# Residue replacements in a minibinder against a WGR domain-containing protein

The starting design was an 83-residue helical minibinder that laid its third and fourth helices against a largely helical patch of the target, a WGR domain-containing protein. All structures and outcomes described here came from computation, not from measurement.

Target sequence (possibly a single domain of the protein): MRIISQDGMIDVPYEMIALHECDGKIRMNMAGDTGKGTVLAEYSTEAKARKAMEMLHEAYICFSAYKQMSKEQKKILVEVALENERKAIFGLFQFPADDEVEV

Starting binder sequence: GDKDREMLIEMLKEIAEKMKEKDEEVHEGLLELIEEIKKIEEFSEEKVVEAFVKVRKKYGEQSTDWIKVLIAILFFFNYVKNQ

Helix 4 supplied a row of hydrophobic side chains, I67, L70, I71, L74 and F75, which covered a target surface including C62, A65, M69, L77 and V80. At one end of this row, binder T64, D65 and K68 lay near target E58; at the other, binder N78 hydrogen-bonded to target Q73. From helix 3, binder E45 also reached target Q73, binder V49, F52 and V53 covered target I76 and V80, and binder R56 formed a salt bridge with target E85.

Each mutant was made from, and compared with, the best design so far, called the template. Replacements always refer to binder residues.

## 1. K22A+L74V

K22, in helix 1, had no persistent target contact, whereas L74 rested against target M69, Q73 and I76 and shared a backbone hydrogen bond with Q73. Computed binding fell sharply, and the starting design remained the template. The mutant could not be placed reliably on the target. Shortening an interface leucine to a β-branched valine, which also suits helices less well, was the likelier cause, although neither replacement was tested alone.

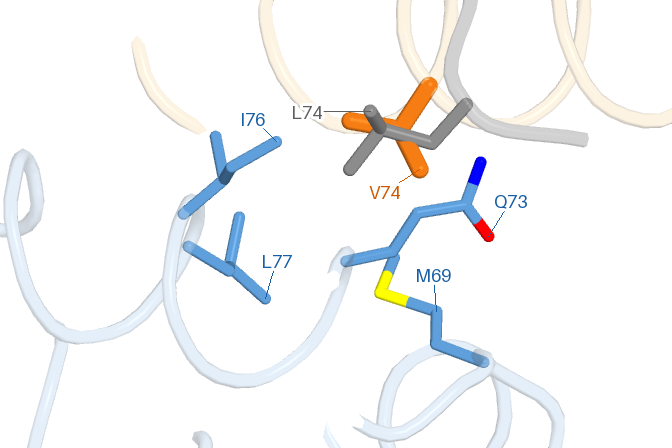
L74V beside target M69, Q73, I76 and L77, with the old side chain in gray, the new one in orange and target residues in blue. In every panel, a dashed line is a polar contact in that particular model; some don't hold up in repeat predictions, and the text doesn't count them.

## 2. K47E

This replacement reversed the charge of a helix 3 residue that made no lasting contact with the target. It was predicted to be harmless but brought no gain, and was not kept. E47 also stayed off the interface, which probably explained the tolerance.

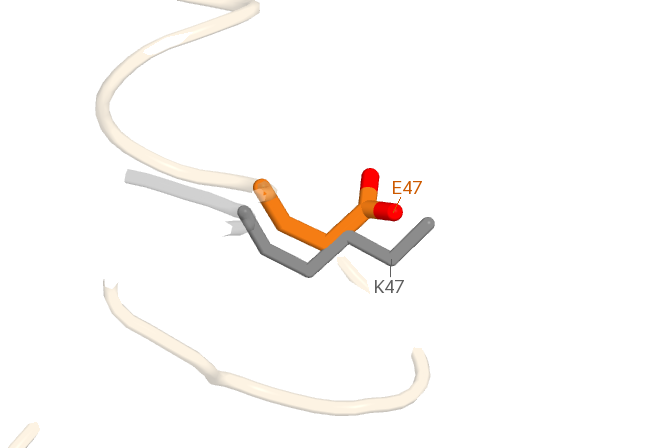
K47E, with no target residue near enough to be drawn.

## 3. I71V+F75R

I71 lay against target C62 and A65, and F75 against target A65 and Q68. The pair was predicted to impair binding and was dropped. V71 met target M69 instead, while R75 only grazed target A65. A smaller side chain and a charged one probably covered this mostly nonpolar surface less well, though their shares of the loss could not be separated.

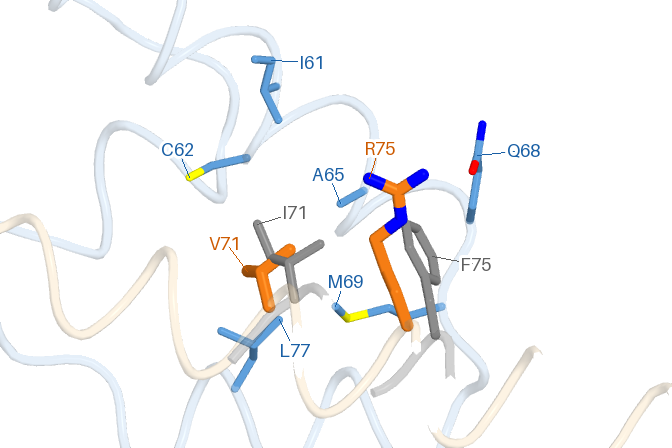
I71V+F75R with target I61, C62, A65, Q68, M69 and L77.

## 4. I67A

I67, here cut back to alanine, sat among target C62, L77, A81 and E85. The predicted effect was strongly negative, and the template was unchanged. No dependable bound arrangement emerged, suggesting that position 67 was an anchor whose space a methyl group could not fill.

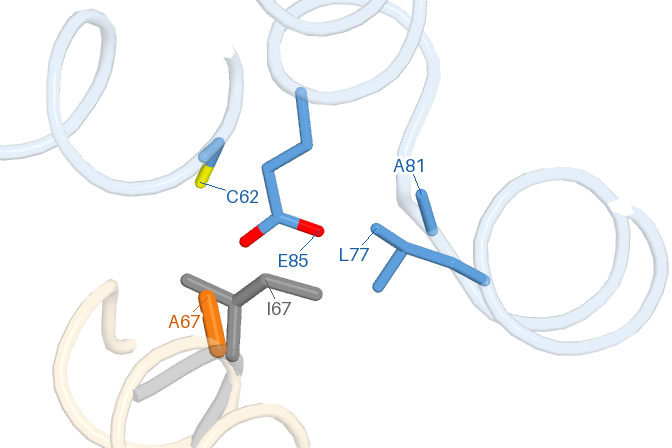
I67A laid onto the earlier design's pose, with target C62, L77, A81 and E85.

## 5. I71G

Glycine removed the side chain with which I71 touched target C62 and A65. The mutant was expected to be a weaker binder and was set aside. G71 merely brushed target M69; binder I67 also lost target C62, and binder T64 its hydrogen bond to target E58. Lost packing was a plausible cause, perhaps compounded by glycine's tendency to loosen helices.

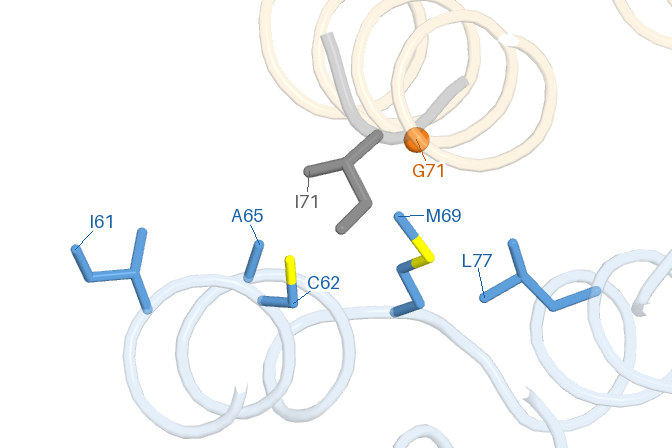
I71G with target I61, C62, A65, M69 and L77.

## 6. V53W+E61W

Tryptophan replaced both V53, which contacted target V80, and the loop residue E61, which skimmed target L82. Computed binding went down steeply, and neither replacement was retained. The complex could not be modelled with confidence. An indole ring may have been too bulky for the space against target V80, but a contribution from position 61 could not be excluded.

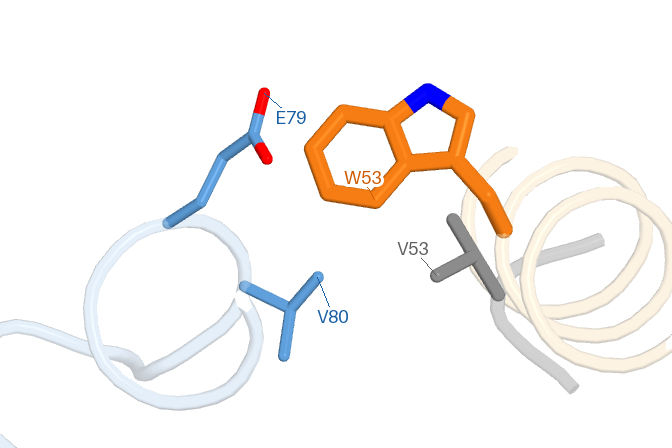
V53W with target E79 and V80.

## 7. E45T

E45, exchanged here for threonine, hydrogen-bonded to target Q73 from helix 3. The replacement was predicted to be harmful and was discarded. T45 lost that bond and made only glancing contact with target I76. Contacts shifted elsewhere too: binder R56 gained a hydrogen bond to the backbone of target V80, while binder I67 and I71 lost target C62 and A65, respectively. Threonine was probably too short to hold target Q73.

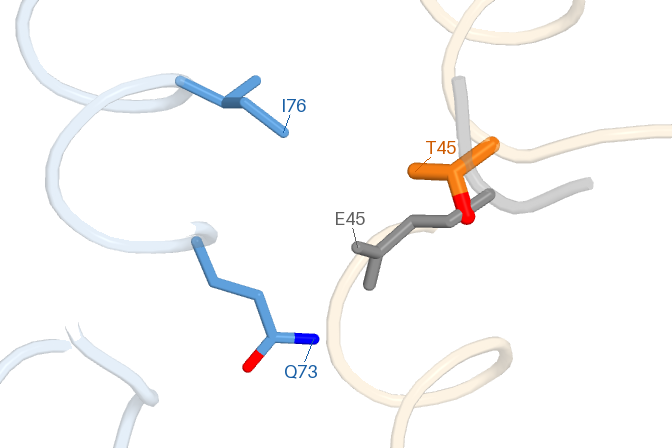
E45T with target Q73 and I76.

## 8. K81S

Serine replaced K81, which lay near the end of helix 4 without a stable target partner. Computed binding was essentially unchanged, so the template stayed. S81 found no partner either, consistent with a position that contributed little to the interface.

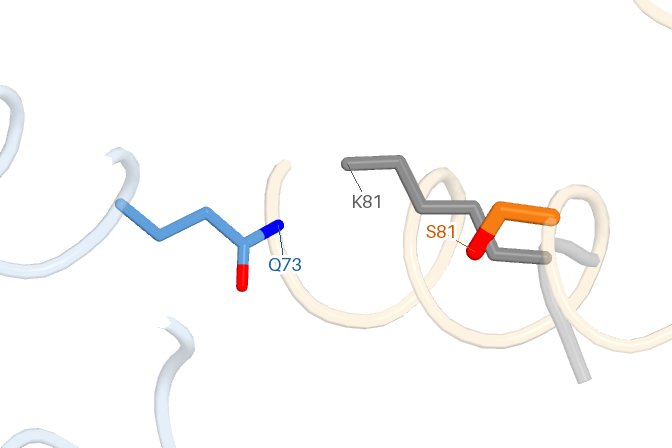
K81S with target Q73.

## 9. Q62R

The binder loop residue Q62, in marginal contact with target L82, became arginine. The predicted effect was neutral, and the replacement was not carried forward. R62 touched the same leucine just as lightly, and its positive charge apparently found nothing to pair with.

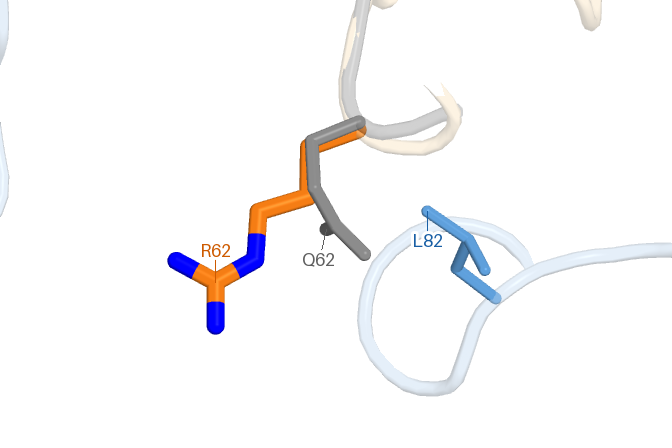
Q62R with target L82.

## 10. I67F

Phenylalanine replaced the isoleucine that contacted target C62, L77, A81 and E85. Computed binding went up, and this mutant became the template. F67 kept those partners and also reached target I89, while binder L74 gained target L77. Binder T64 lost its hydrogen bond to target E58, and binder D65 no longer sat close to that like charge. Together with I67A, the result suggested a hydrophobic pocket that rewarded fuller occupation.

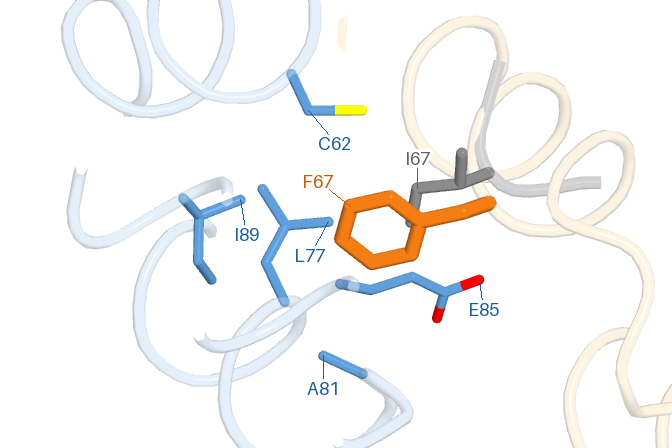
I67F with target C62, L77, A81, E85 and I89.

## 11. E61L+I71L

In the new template, E61 scarcely reached target L82, and I71 lay against target C62, A65 and M69. The double replacement was predicted to improve binding, and both leucines were carried forward. L71 added target L77 to the existing contacts. L61 made no consistent contact, although its neighbour Q62 settled against target L82. Binder K68 and L74 lost their packing against target E58 and I76, respectively. Leucine's different branching may have fitted position 71 better, but neither replacement could be credited alone.

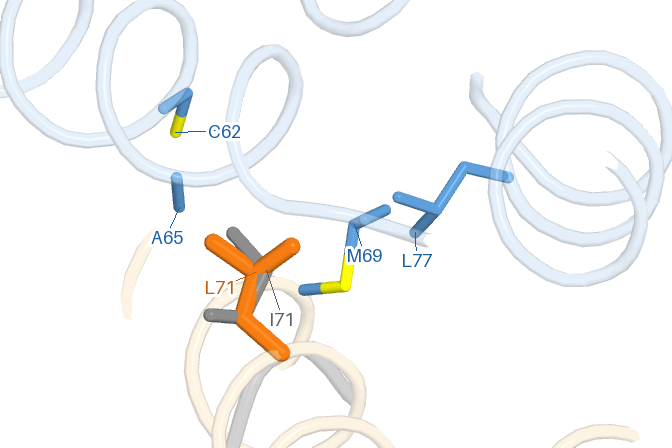
I71L with target C62, A65, M69 and L77.

## 12. N78Y

Tyrosine took the place of N78, which hydrogen-bonded to target Q73. This mutant was expected to be a much weaker binder and was not kept. Y78 lost the bond and only skirted target Q68 and Q73. This polar edge seemed to suit a compact amide, with no pocket to reward a ring.

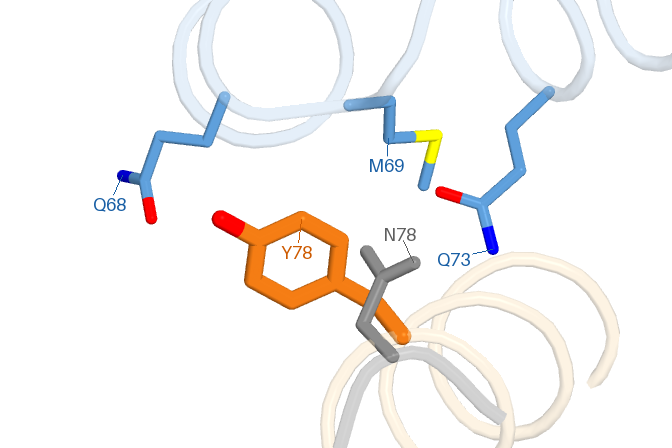
N78Y with target Q68, M69 and Q73.

## 13. K68L

Leucine replaced K68, which formed a salt bridge with target E58. The predicted effect was positive, and the mutant became the template. The salt bridge was gone, and L68 made only light contact with target E58, I61 and C62, so the contacts did not readily explain the gain. Exposed salt bridges are often worth little, and a helix-favoring nonpolar residue may have been cheaper to shield from water.

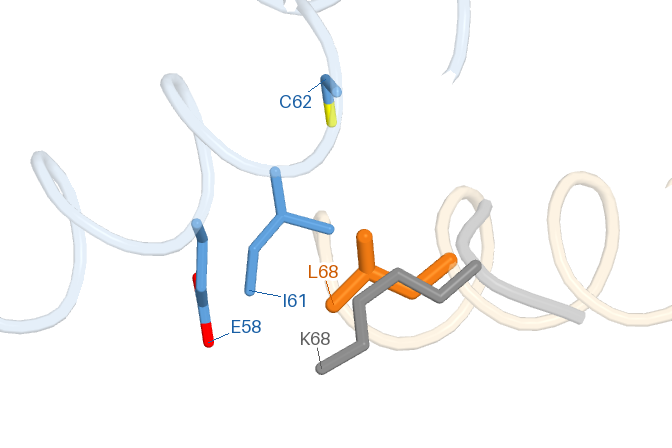
K68L with target E58, I61 and C62.

## 14. L74S+F75L

L74 was nestled against target M69, Q73 and L77, and F75 against target A65, Q68 and M69. Computed binding went down, leaving the template as it was. S74 kept target M69 and the backbone hydrogen bond to Q73 but lost its other packing, and L75 lost target A65. New contacts, from binder L68 to target C62 and from binder N78 to the backbone of target Q68, did not compensate. Reduced hydrophobic coverage at either or both positions was the likely reason.

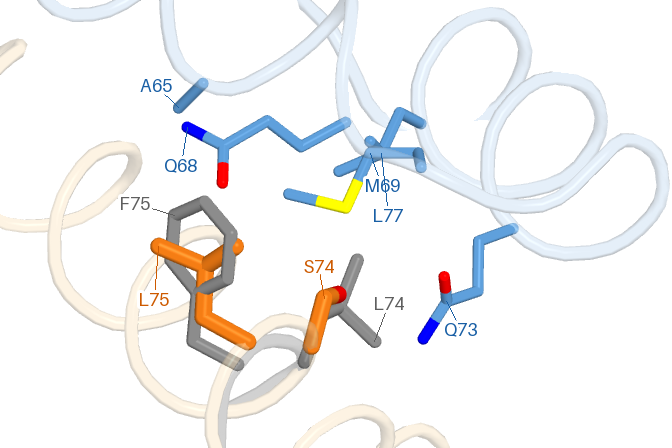
L74S+F75L with target A65, Q68, M69, Q73 and L77.

## 15. R56K+L68G

R56 lay along target L82 and paired with target E85, while L68 lightly touched target E58, I61 and C62. The combination was predicted to impair binding severely and was dropped. K56 contacted target V80 and made no salt bridge, and G68 had no regular partner. Binder F67 also lost target I89, and binder L71 lost target C62. Lysine may have lacked arginine's reach and hydrogen-bonding geometry, and glycine may have destabilized helix 4; the two effects were not separated.

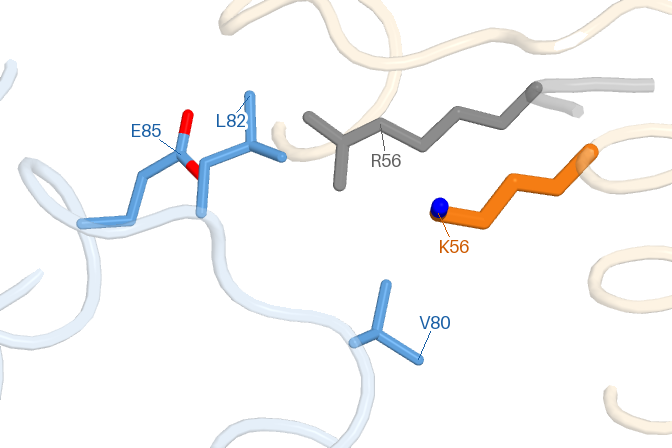
R56K with target V80, L82 and E85.

## 16. T64N

T64, which in this template rested against target E58, became asparagine. The replacement was predicted to be harmful and was not adopted. N64 hydrogen-bonded to target E58, but binder L71 lost target M69. The new bond, which had to compete with water, was perhaps worth less than the lost packing.

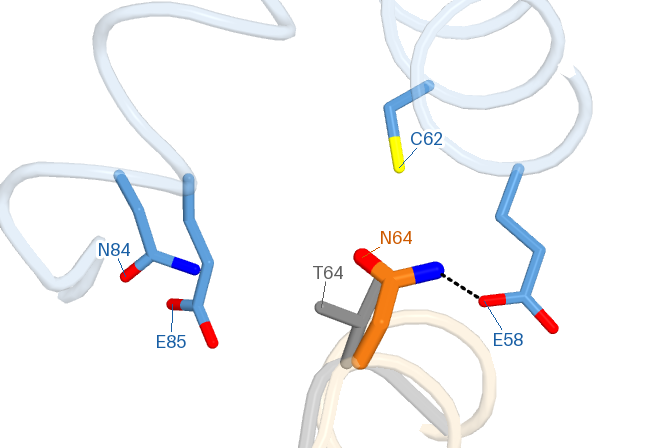
T64N with target E58, C62, N84 and E85.

## 17. T64H

Histidine replaced the same threonine beside target E58. Computed binding decreased, and the template was retained. H64 hydrogen-bonded to target E58 and E85 and pressed against E85, while binder R56 lost both its salt bridge to that glutamate and its contact with target L82. As with asparagine, a larger polar residue appeared to gain hydrogen bonding at the expense of existing contacts.

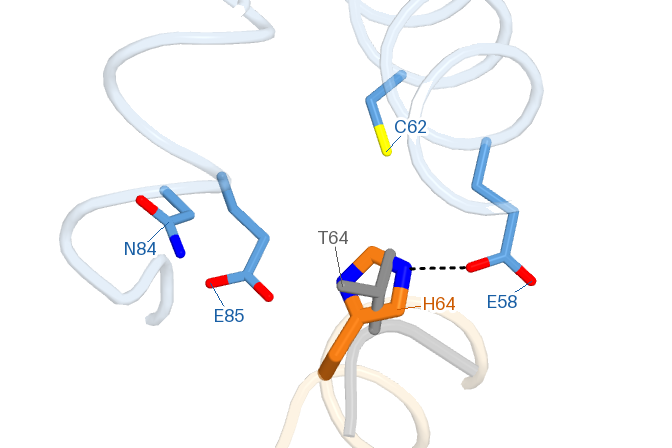
T64H with target E58, C62, N84 and E85.

## The final design

The best design was mutant 13, which carried E61L+I67F+K68L+I71L. It was expected to be a much stronger binder than the starting design, and its interface was modelled with confidence.

Final binder sequence: GDKDREMLIEMLKEIAEKMKEKDEEVHEGLLELIEEIKKIEEFSEEKVVEAFVKVRKKYGLQSTDWFLVLLAILFFFNYVKNQ

In this model, binder K22 formed salt bridges with target E54 and E58, and binder D65 again lay near the like charge of target E58.

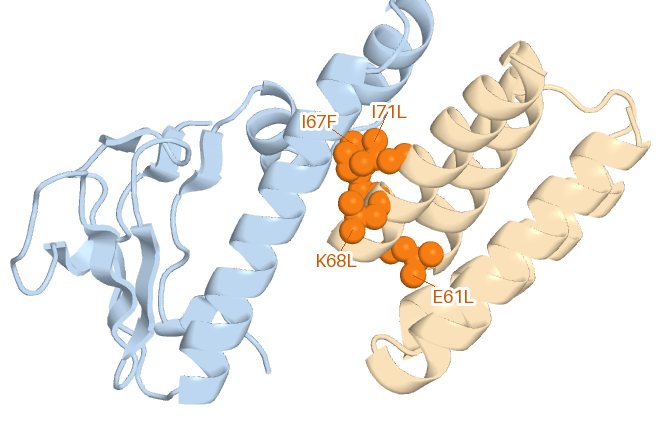
The whole final complex, with the target in pale blue, the binder in pale orange and the side chains that differ from the start as orange spheres.

## What the target wants from a binder

The predictions favored a helix presenting large hydrophobic side chains to the target surface around C62, A65, M69 and L77. On the binder, this meant phenylalanine at 67, reaching target I89, together with leucines at 71 and 74 and phenylalanine at 75, although the evidence for these last three came mostly from paired replacements. Leucine was preferred to lysine at 68, despite the nearby target glutamate.

Around this core, the predictions favored keeping binder E45 and N78 as hydrogen-bond partners for target Q73, a compact threonine at 64 and, less certainly, arginine at 56 for target E85 and valine at 53 against target V80. The replacements at binder positions 47, 62 and 81 made little difference. The models argued against shrinking the hydrophobic row, putting glycine or charge into it, adding bulky rings at 78 or possibly 53, and gaining hydrogen bonds at 64 at the cost of established contacts.